# Fitting a nanobody to a Sphingobium acetyltransferase

The chemical problem at this site is how to cover a largely nonpolar surface of alanine, leucine, valine, proline and glycine while satisfying the backbone groups and charged side chains among them. The target is a GCN5-related N-acetyltransferase family protein from Sphingobium, and the binder is a 126-residue nanobody.

Target sequence: MDELQNVRDNEGEGRYELEGEGGTAIATYDRRDGALVFTHTQVPKALEGQGIASRLIAGALADVREKGLKVVPLCGFVAGYLDRHPEDQDLLALDAPG

Starting nanobody: QVQLQESGGGLVQAGGSLRLSCAASGGTSSLKVMAWFRQAPGKAREFAAGILIRYDFADYEDSVKGRFTISRDNAKNTMYLQMNSLKPEDTAVYYCAAGTELRIRALKHESYYKYWGKGTQVTVSS

Modelled complex:
């Protein structure tokens, strides 16, 4: 019963979603070759203070890893999560081959 | 230890372009981030642009977005700043900085950079 099991990839909208009481937290991304560019994260006010942003990003990164993708963290929530979780920094997209 | 050498500064007319270079030498394998800071006359030194080494991530100060592009040649351990559409307000000494910790949210913070170059003057005339 993993706390990450409810994070889902809404591919049609280009976002990961985590539903809570009073709304849905979302992490929006654009697709690129082999990577997801995370551009925006929104947590409903009713869900603030519950660690829902961290759970959303943890679940999204787990899914990215399972799919063999990389991350470009343009969103401050994703960037902050990666700073606090060095074990996930291997997911950062590499710079272009020279 | 790590040594940083800036080059490419100079005098340019408004609307013109310059490309700055920062060559890193010494124990460069420990470097995780590099950045450009600038100090205009009479002002505090401020972040201009920063980049993660080996990763596809760069960040910019708002006033330079769309005009400046930071890049890196990993084989040469050299960082570049392409500065286009230059304005008199861009006149400053530009400093290369490098750090050994990968902290994406700290990229804009001067205190997280361990190594500094001596700076190169950029002067934009109207």
């Amino acid at each position: 019963m993993d706390e990450l099991q409810n994070v889902r990839d809404n591919e049609g909208e280009g976002r990961y979603e985590l539903e809570g009481e009073g709304g849905t937290a979302i992490a929006t991304y654009d697709r690129r070759d082999g990577a997801l560019v995370f551009t925006h994260t929104q947590v409903p006010k009713a869900l603030e203070g519950q660690g829902i942003a961290s759970r959303l990003i943890a679940g999204a990164l787990a899914d990215v890893r399972e799919k063999g993708l990389k991350v470009v963290p343009l969103c401050g929530f994703v960037a902050g999560y990666l700073d606090r979780h060095p074990e996930d920094q291997d997911l950062l997209a590499l710079d272009a081959p020279g | 230890q790590v040594q940083l050498q800036e080059s490419g500064g100079g005098l340019v007319q408004a609307g013109g372009s310059l490309r700055l270079s920062c060559a890193a030498s010494g124990g460069t394998s420990s470097l995780k981030v590099m950045a450009w800071f600038r100090q205009a006359p009479g002002k505090a030194r401020e972040f201009a642009a920063g980049i993660l080494i080996r990763y596809d991530f760069a960040d910019y100060e708002d006033s330079v977005k769309g005009r400046f592009t930071i890049s890196r040649d990993n084989a040469k351990n050299t960082m570049y700043l392409q500065m286009n559409s230059l304005k008199p307000e861009d006149t400053a000494v530009y400093y290369c900085a490098a750090g050994t910790e990968l902290r994406i949210r700290a990229l804009k913070h001067e205190s997280y950079y361990k190594y500094w170059g001596k700076g190169t003057q950029v002067t934009v005339s109207s």

All structures and binding effects here are computed, not measured. Numbering runs sequentially along each chain, without an antibody scheme.

Initially, the binder's CDR2 loop (Arg54 to Phe57) meets target Arg32, Pro73, Leu74 and Leu92 through Asp95. In CDR3, binder Ile104 and Arg105 rest against the target helix spanning Gly76 to Asp83.

## Leucine 102 to methionine, arginine 103 to proline, isoleucine 104 to threonine

These mutations, placed in the starting design, seem highly unfavorable to predicted binding. Binder Ile104 originally sits against target Ala79, Leu82 and Leu92, while its two mutated neighbors only graze the surface. The variant has no reliable pose. A polar threonine or a backbone-restricting proline could each be responsible.

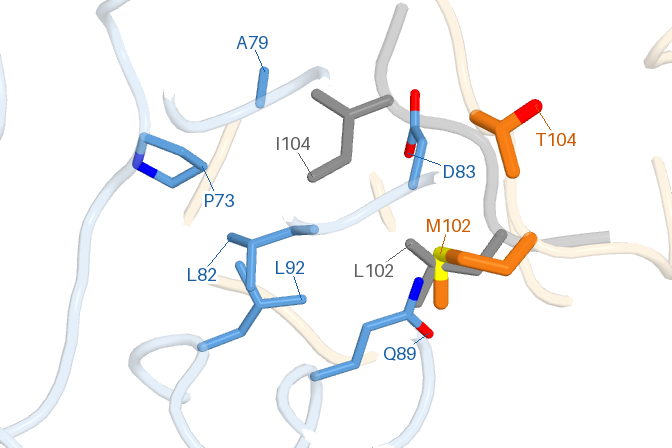
Isoleucine 104 to threonine and leucine 102 to methionine on the earlier pose, with old side chains gray, new ones orange, and target residues including Leu82 and Leu92 blue. The close-ups each come from a single predicted structure, whose polar contacts are dashed; the text counts only contacts that most of the models share.

## Arginine 54 to asparagine, aspartate 56 to tyrosine, arginine 105 to asparagine

This variant is predicted to lower affinity. Binder position 56 trades its salt bridge with target Arg32 for packing against Arg32 and Val72. Binder Asn105 keeps the arginine's hydrogen bonds but covers less helix, no longer packing against target Gly76 and Gly80. The binder's framework Asn74 also loses its hydrogen bond to target Asp95.

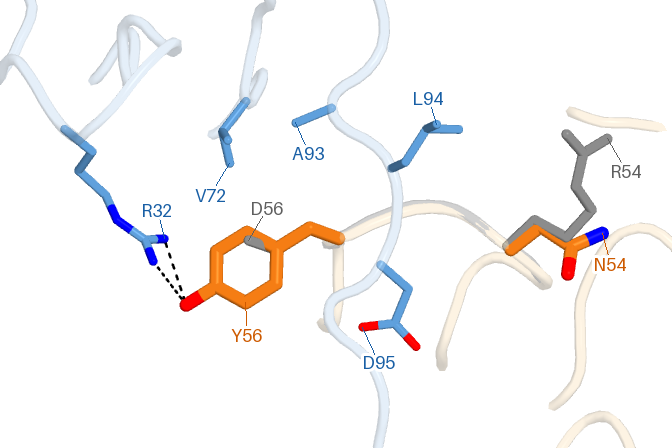
Aspartate 56 to tyrosine and arginine 54 to asparagine, near target Arg32, Val72 and Asp95.

## Arginine 54 to asparagine, aspartate 56 to tyrosine, arginine 105 to leucine

This variant gains predicted affinity and becomes the running best. Binder Leu105 gives up the hydrogen bond to target Gly76 but covers Ala79 and Gly80. Binder Tyr56 rests on target Val72 and Ala93, and all three positions keep the hydrogen bonds made by their own backbones.

Only position 105 differs from the previous variant, so leucine outperforms asparagine in this background. Alanine and glycine have no polar side chains to satisfy, and a hydrophobic cover probably suits them better.

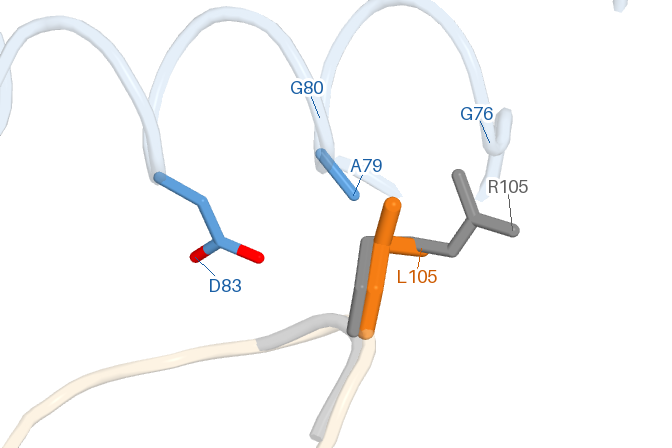
Arginine 105 to leucine, beside target Gly76, Ala79, Gly80 and Asp83.

## Leucine 52 to tryptophan, tyrosine 56 to methionine

If we introduce this pair, we can expect much looser binding. Binder Leu52 only brushes target Leu92, and the bulkier tryptophan finds no lasting contact. Binder Met56 leaves target Val72 for Leu94 and Asp95. Either the lost ring or crowding within CDR2 may be the cost.

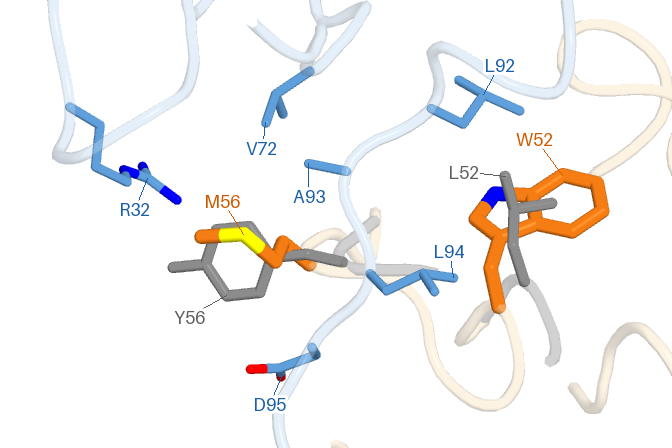
Tyrosine 56 to methionine and leucine 52 to tryptophan, with target Val72, Leu92 and Ala93.

## Tyrosine 56 to leucine, phenylalanine 57 to leucine

These mutations severely compromise modelled affinity. Binder position 56 loses target Val72, and position 57 keeps target Pro73 but loses Leu74. Both leucines are hydrophobic, which suggests that the reach and flat shape of a ring matter here.

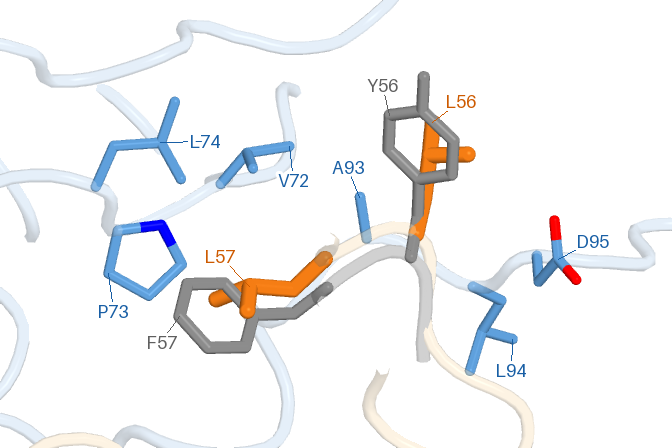
Tyrosine 56 and phenylalanine 57 to leucine, near target Val72, Pro73 and Leu74.

## Tyrosine 56 to arginine, arginine 103 to serine

In the running best, this pair appears strongly unfavorable to computed binding. Binder Arg56 still reaches target Val72, and binder Ser103 adds a hydrogen bond to target Asp83, but binder Leu102 comes away from target Leu92. A positive charge near target Arg32 may also be repelled.

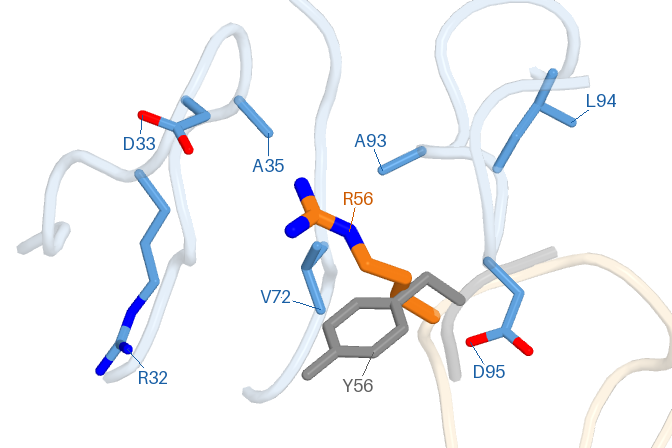
Tyrosine 56 to arginine, with target Arg32, Val72 and Asp95.

## Leucine 52 to glutamate, asparagine 54 to glycine

The prediction marks this variant as sharply affinity-lowering. In the running best, binder Leu52 lies near target Leu92, and binder Asn54 pairs backbones with target Asp95. No dependable pose emerges afterward, so a misplaced charge and a floppier loop are only possible explanations.

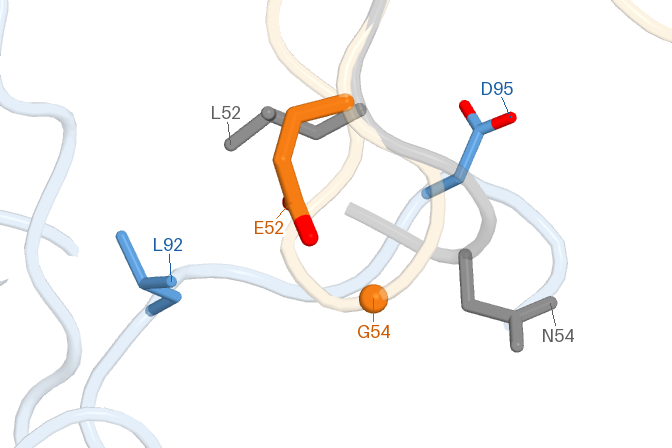
Asparagine 54 to glycine and leucine 52 to glutamate, laid onto the earlier pose by target Leu92 and Asp95.

## Tyrosine 56 to histidine, leucine 102 to arginine, isoleucine 104 to leucine

This variant loses a great deal of predicted affinity. It alters both loops, replacing side chains that touch target Val72, Leu92 and Leu82, respectively. Its placement on the target is uncertain, and no single mutation can be blamed.

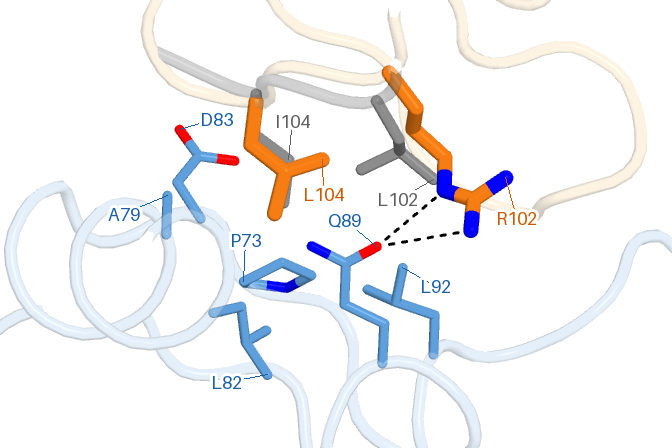
Isoleucine 104 to leucine and leucine 102 to arginine, near target Ala79, Leu82 and Leu92.

## Lysine 108 to proline, serine 111 to aspartate

With these mutations we can expect tighter binding, and both are carried forward. Neither CDR3 position touches the target consistently, before or after, and binder Ile104 stops packing against target Asp83. The contacts do not explain the gain, though proline might stiffen the loop.

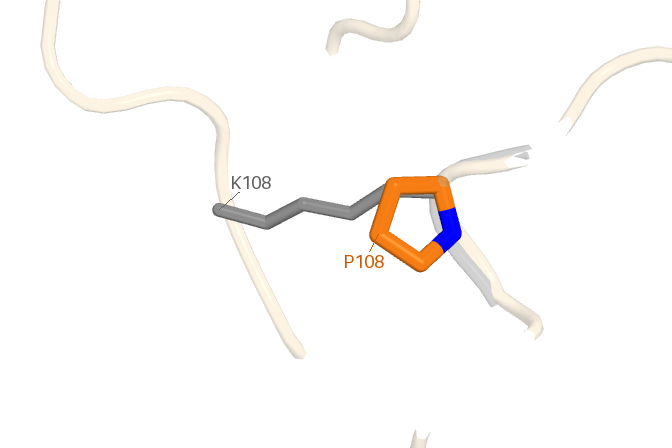
Lysine 108 to proline, with no target residue close enough to draw.

## Glycine 99 to asparagine, tyrosine 112 to phenylalanine

This pair boosts computed affinity and joins the running best. Again, neither the old nor the new CDR3 residues make sustained target contact. An indirect effect on loop shape is plausible but unproven.

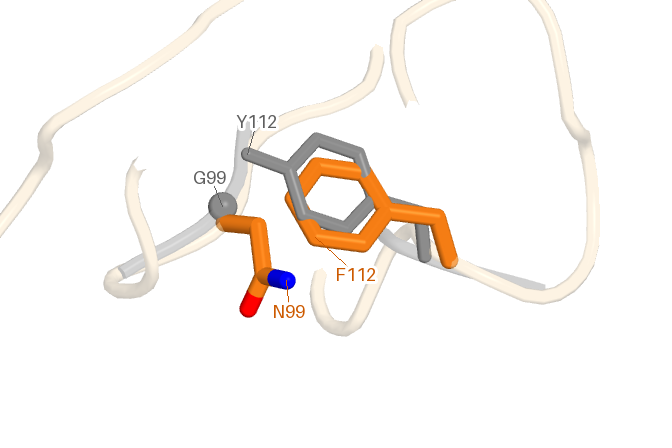
Glycine 99 to asparagine and tyrosine 112 to phenylalanine, with no target residue in drawing range.

## Tyrosine 56 to phenylalanine, phenylalanine 57 to leucine, isoleucine 104 to histidine

Together, these mutations seem very unfavorable to predicted binding. They disturb the side chains covering target Val72 through Leu74 and put a polar ring where isoleucine meets target Ala79 and Leu82. Without a trustworthy pose, the new contacts are unknown.

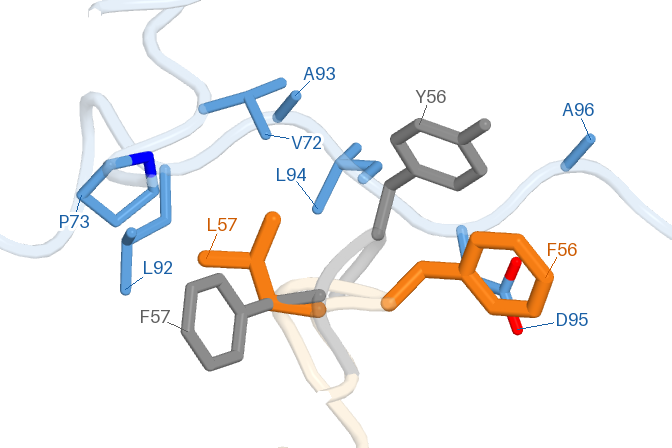
Tyrosine 56 to phenylalanine and phenylalanine 57 to leucine, overlaid on the earlier pose near target Val72 and Pro73.

## Tyrosine 56 to histidine, leucine 102 to valine

This variant is modelled as strongly affinity-lowering. Binder His56 keeps the backbone bond to target Ala93 and adds one to Asp95, but loses Arg32 and Val72. Binder Val102 settles against target Gln89, which leucine only skims. The additions apparently cannot replace the larger ring's packing.

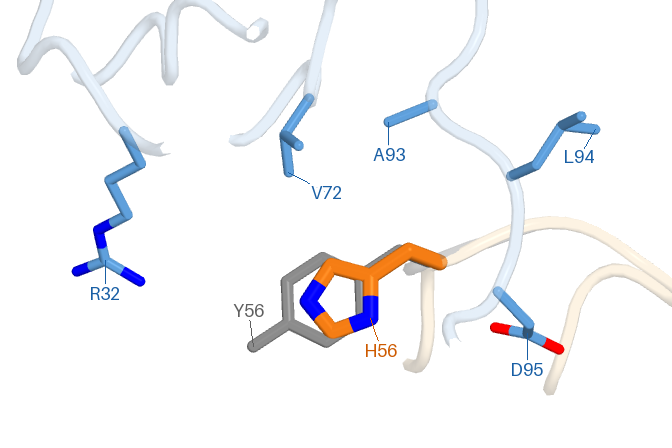
Tyrosine 56 to histidine, with target Arg32, Val72 and Ala93.

## Tyrosine 56 to asparagine, isoleucine 104 to methionine, leucine 105 to alanine

Here the binder loses much of its predicted affinity. The side chains facing target Val72 and Gly80 shrink, and the one facing target Leu82 becomes more flexible. Reduced nonpolar coverage is a reasonable guess, but there is no convincing pose to check.

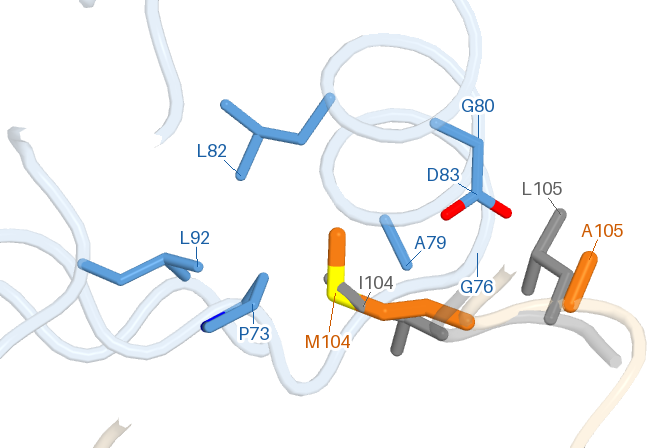
Isoleucine 104 to methionine and leucine 105 to alanine, by target Ala79, Gly80 and Leu82.

## Tyrosine 55 to arginine, phenylalanine 57 to leucine

If we make these mutations, the prediction is far looser binding. Binder position 55 retains target Leu94 but loses Leu92, while binder Leu57 scarcely reaches target Pro73 and Leu74. Both nonpolar patches probably prefer their aromatic partners.

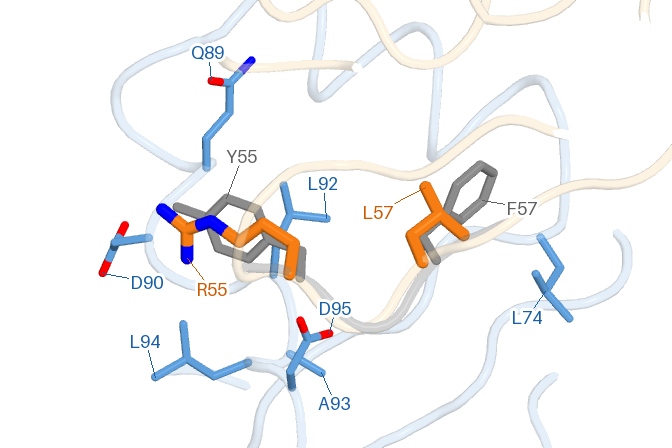
Tyrosine 55 to arginine and phenylalanine 57 to leucine, near target Leu74, Leu92 and Leu94.

## Phenylalanine 57 to tyrosine, arginine 103 to glycine

This pair greatly compromises expected affinity. Binder Tyr57 still covers target Pro73 and Leu74, and binder position 103 remains at the fringe of target Asp83, so the contacts leave the loss unexplained. Burying a hydroxyl or loosening CDR3 could contribute.

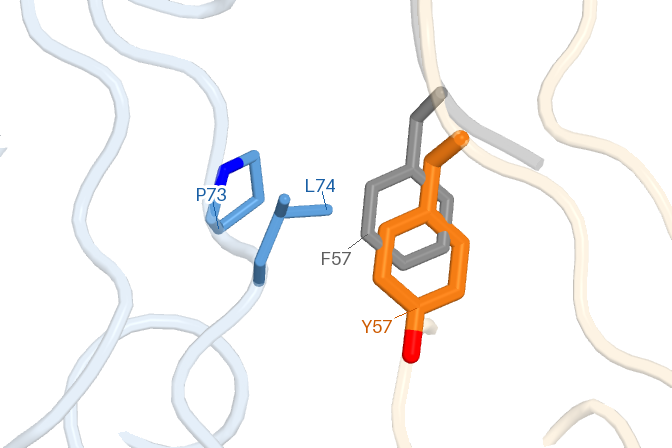
Phenylalanine 57 to tyrosine, with target Pro73 and Leu74.

## Phenylalanine 57 to leucine, arginine 103 to glutamate

These mutations look highly unfavorable to modelled binding. Binder Leu57 loses target Leu74, and binder Glu103 brings a like charge near target Asp83. CDR2 also seems to shift: binder Tyr56 picks up target Asp95 through Pro97, while binder Asn54 loses its backbone bond to the target.

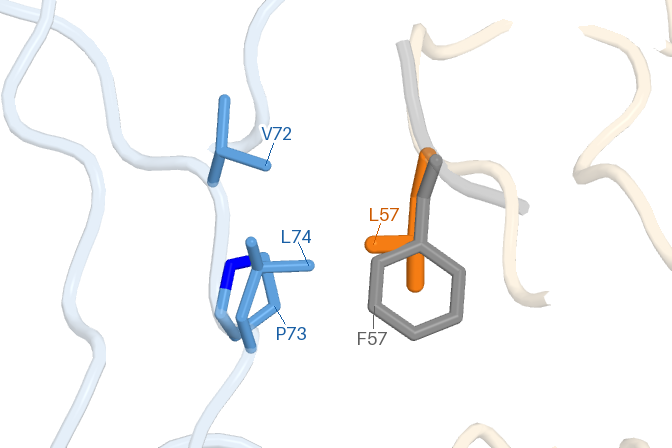
Phenylalanine 57 to leucine, beside target Val72, Pro73 and Leu74.

## Leucine 52 to isoleucine, isoleucine 104 to methionine

This variant is predicted to lower affinity steeply. Both mutations preserve hydrophobicity, yet no reliable pose results. Target Ala79 and Leu82 may favor the branched shape of binder Ile104, although position 52 could equally be responsible.

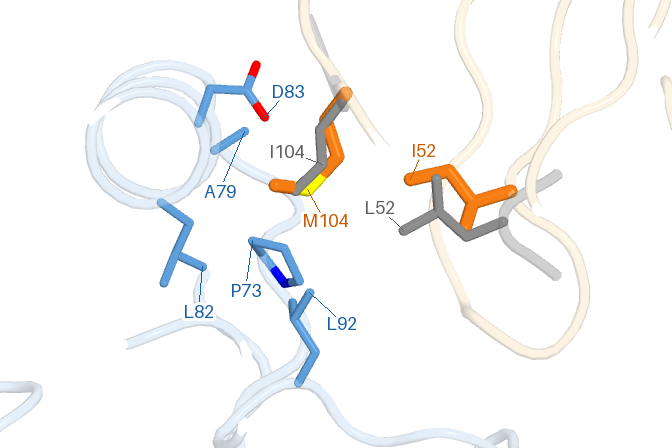
Isoleucine 104 to methionine and leucine 52 to isoleucine, near target Ala79, Leu82 and Leu92.

## The final design and what the target asks for

The overall best carries Asn54, Tyr56, Asn99, Leu105, Pro108, Asp111 and Phe112. It is predicted to bind far better than the start, with a confidently modelled interface.

Final sequence: QVQLQESGGGLVQAGGSLRLSCAASGGTSSLKVMAWFRQAPGKAREFAAGILINYYFADYEDSVKGRFTISRDNAKNTMYLQMNSLKPEDTAVYYCAANTELRILALPHEDFYKYWGKGTQVTVSS

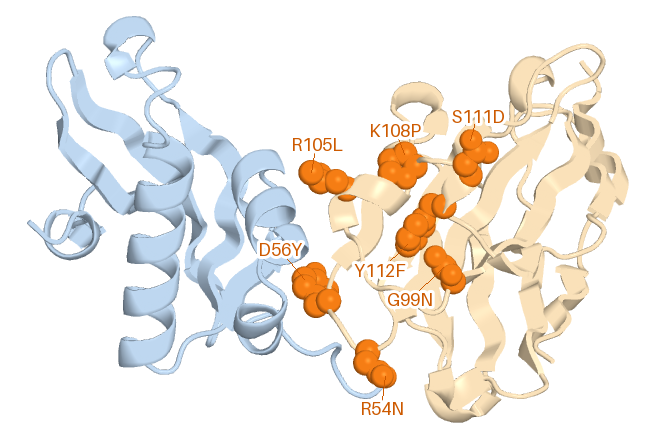
The final complex, with the target pale blue, the binder pale orange and mutated side chains as orange spheres.

In CDR2, the predictions favor an aromatic row: binder Tyr55 on target Leu92 and Leu94, binder Tyr56 on target Arg32, Val72 and Ala93, and binder Phe57 on target Pro73 and Leu74. The backbones of binder residues 54 and 56 hydrogen bond to target Asp95 and Ala93.

In CDR3, they favor branched aliphatic side chains. Binder Ile104 and Leu105 cover target Ala79, Gly80 and Leu82, with backbone hydrogen bonds to target Asp83. CDR3 positions outside the interface are also worth exploring.

The predictions argue against shrinking or charging the aromatic row, replacing binder Ile104, or putting a short polar residue such as asparagine at binder position 105. Variants altering binder Leu52, Leu102 or Arg103 also fare poorly. Only the preference for leucine over asparagine at 105 is isolated, so the other cautions rest on combined mutations.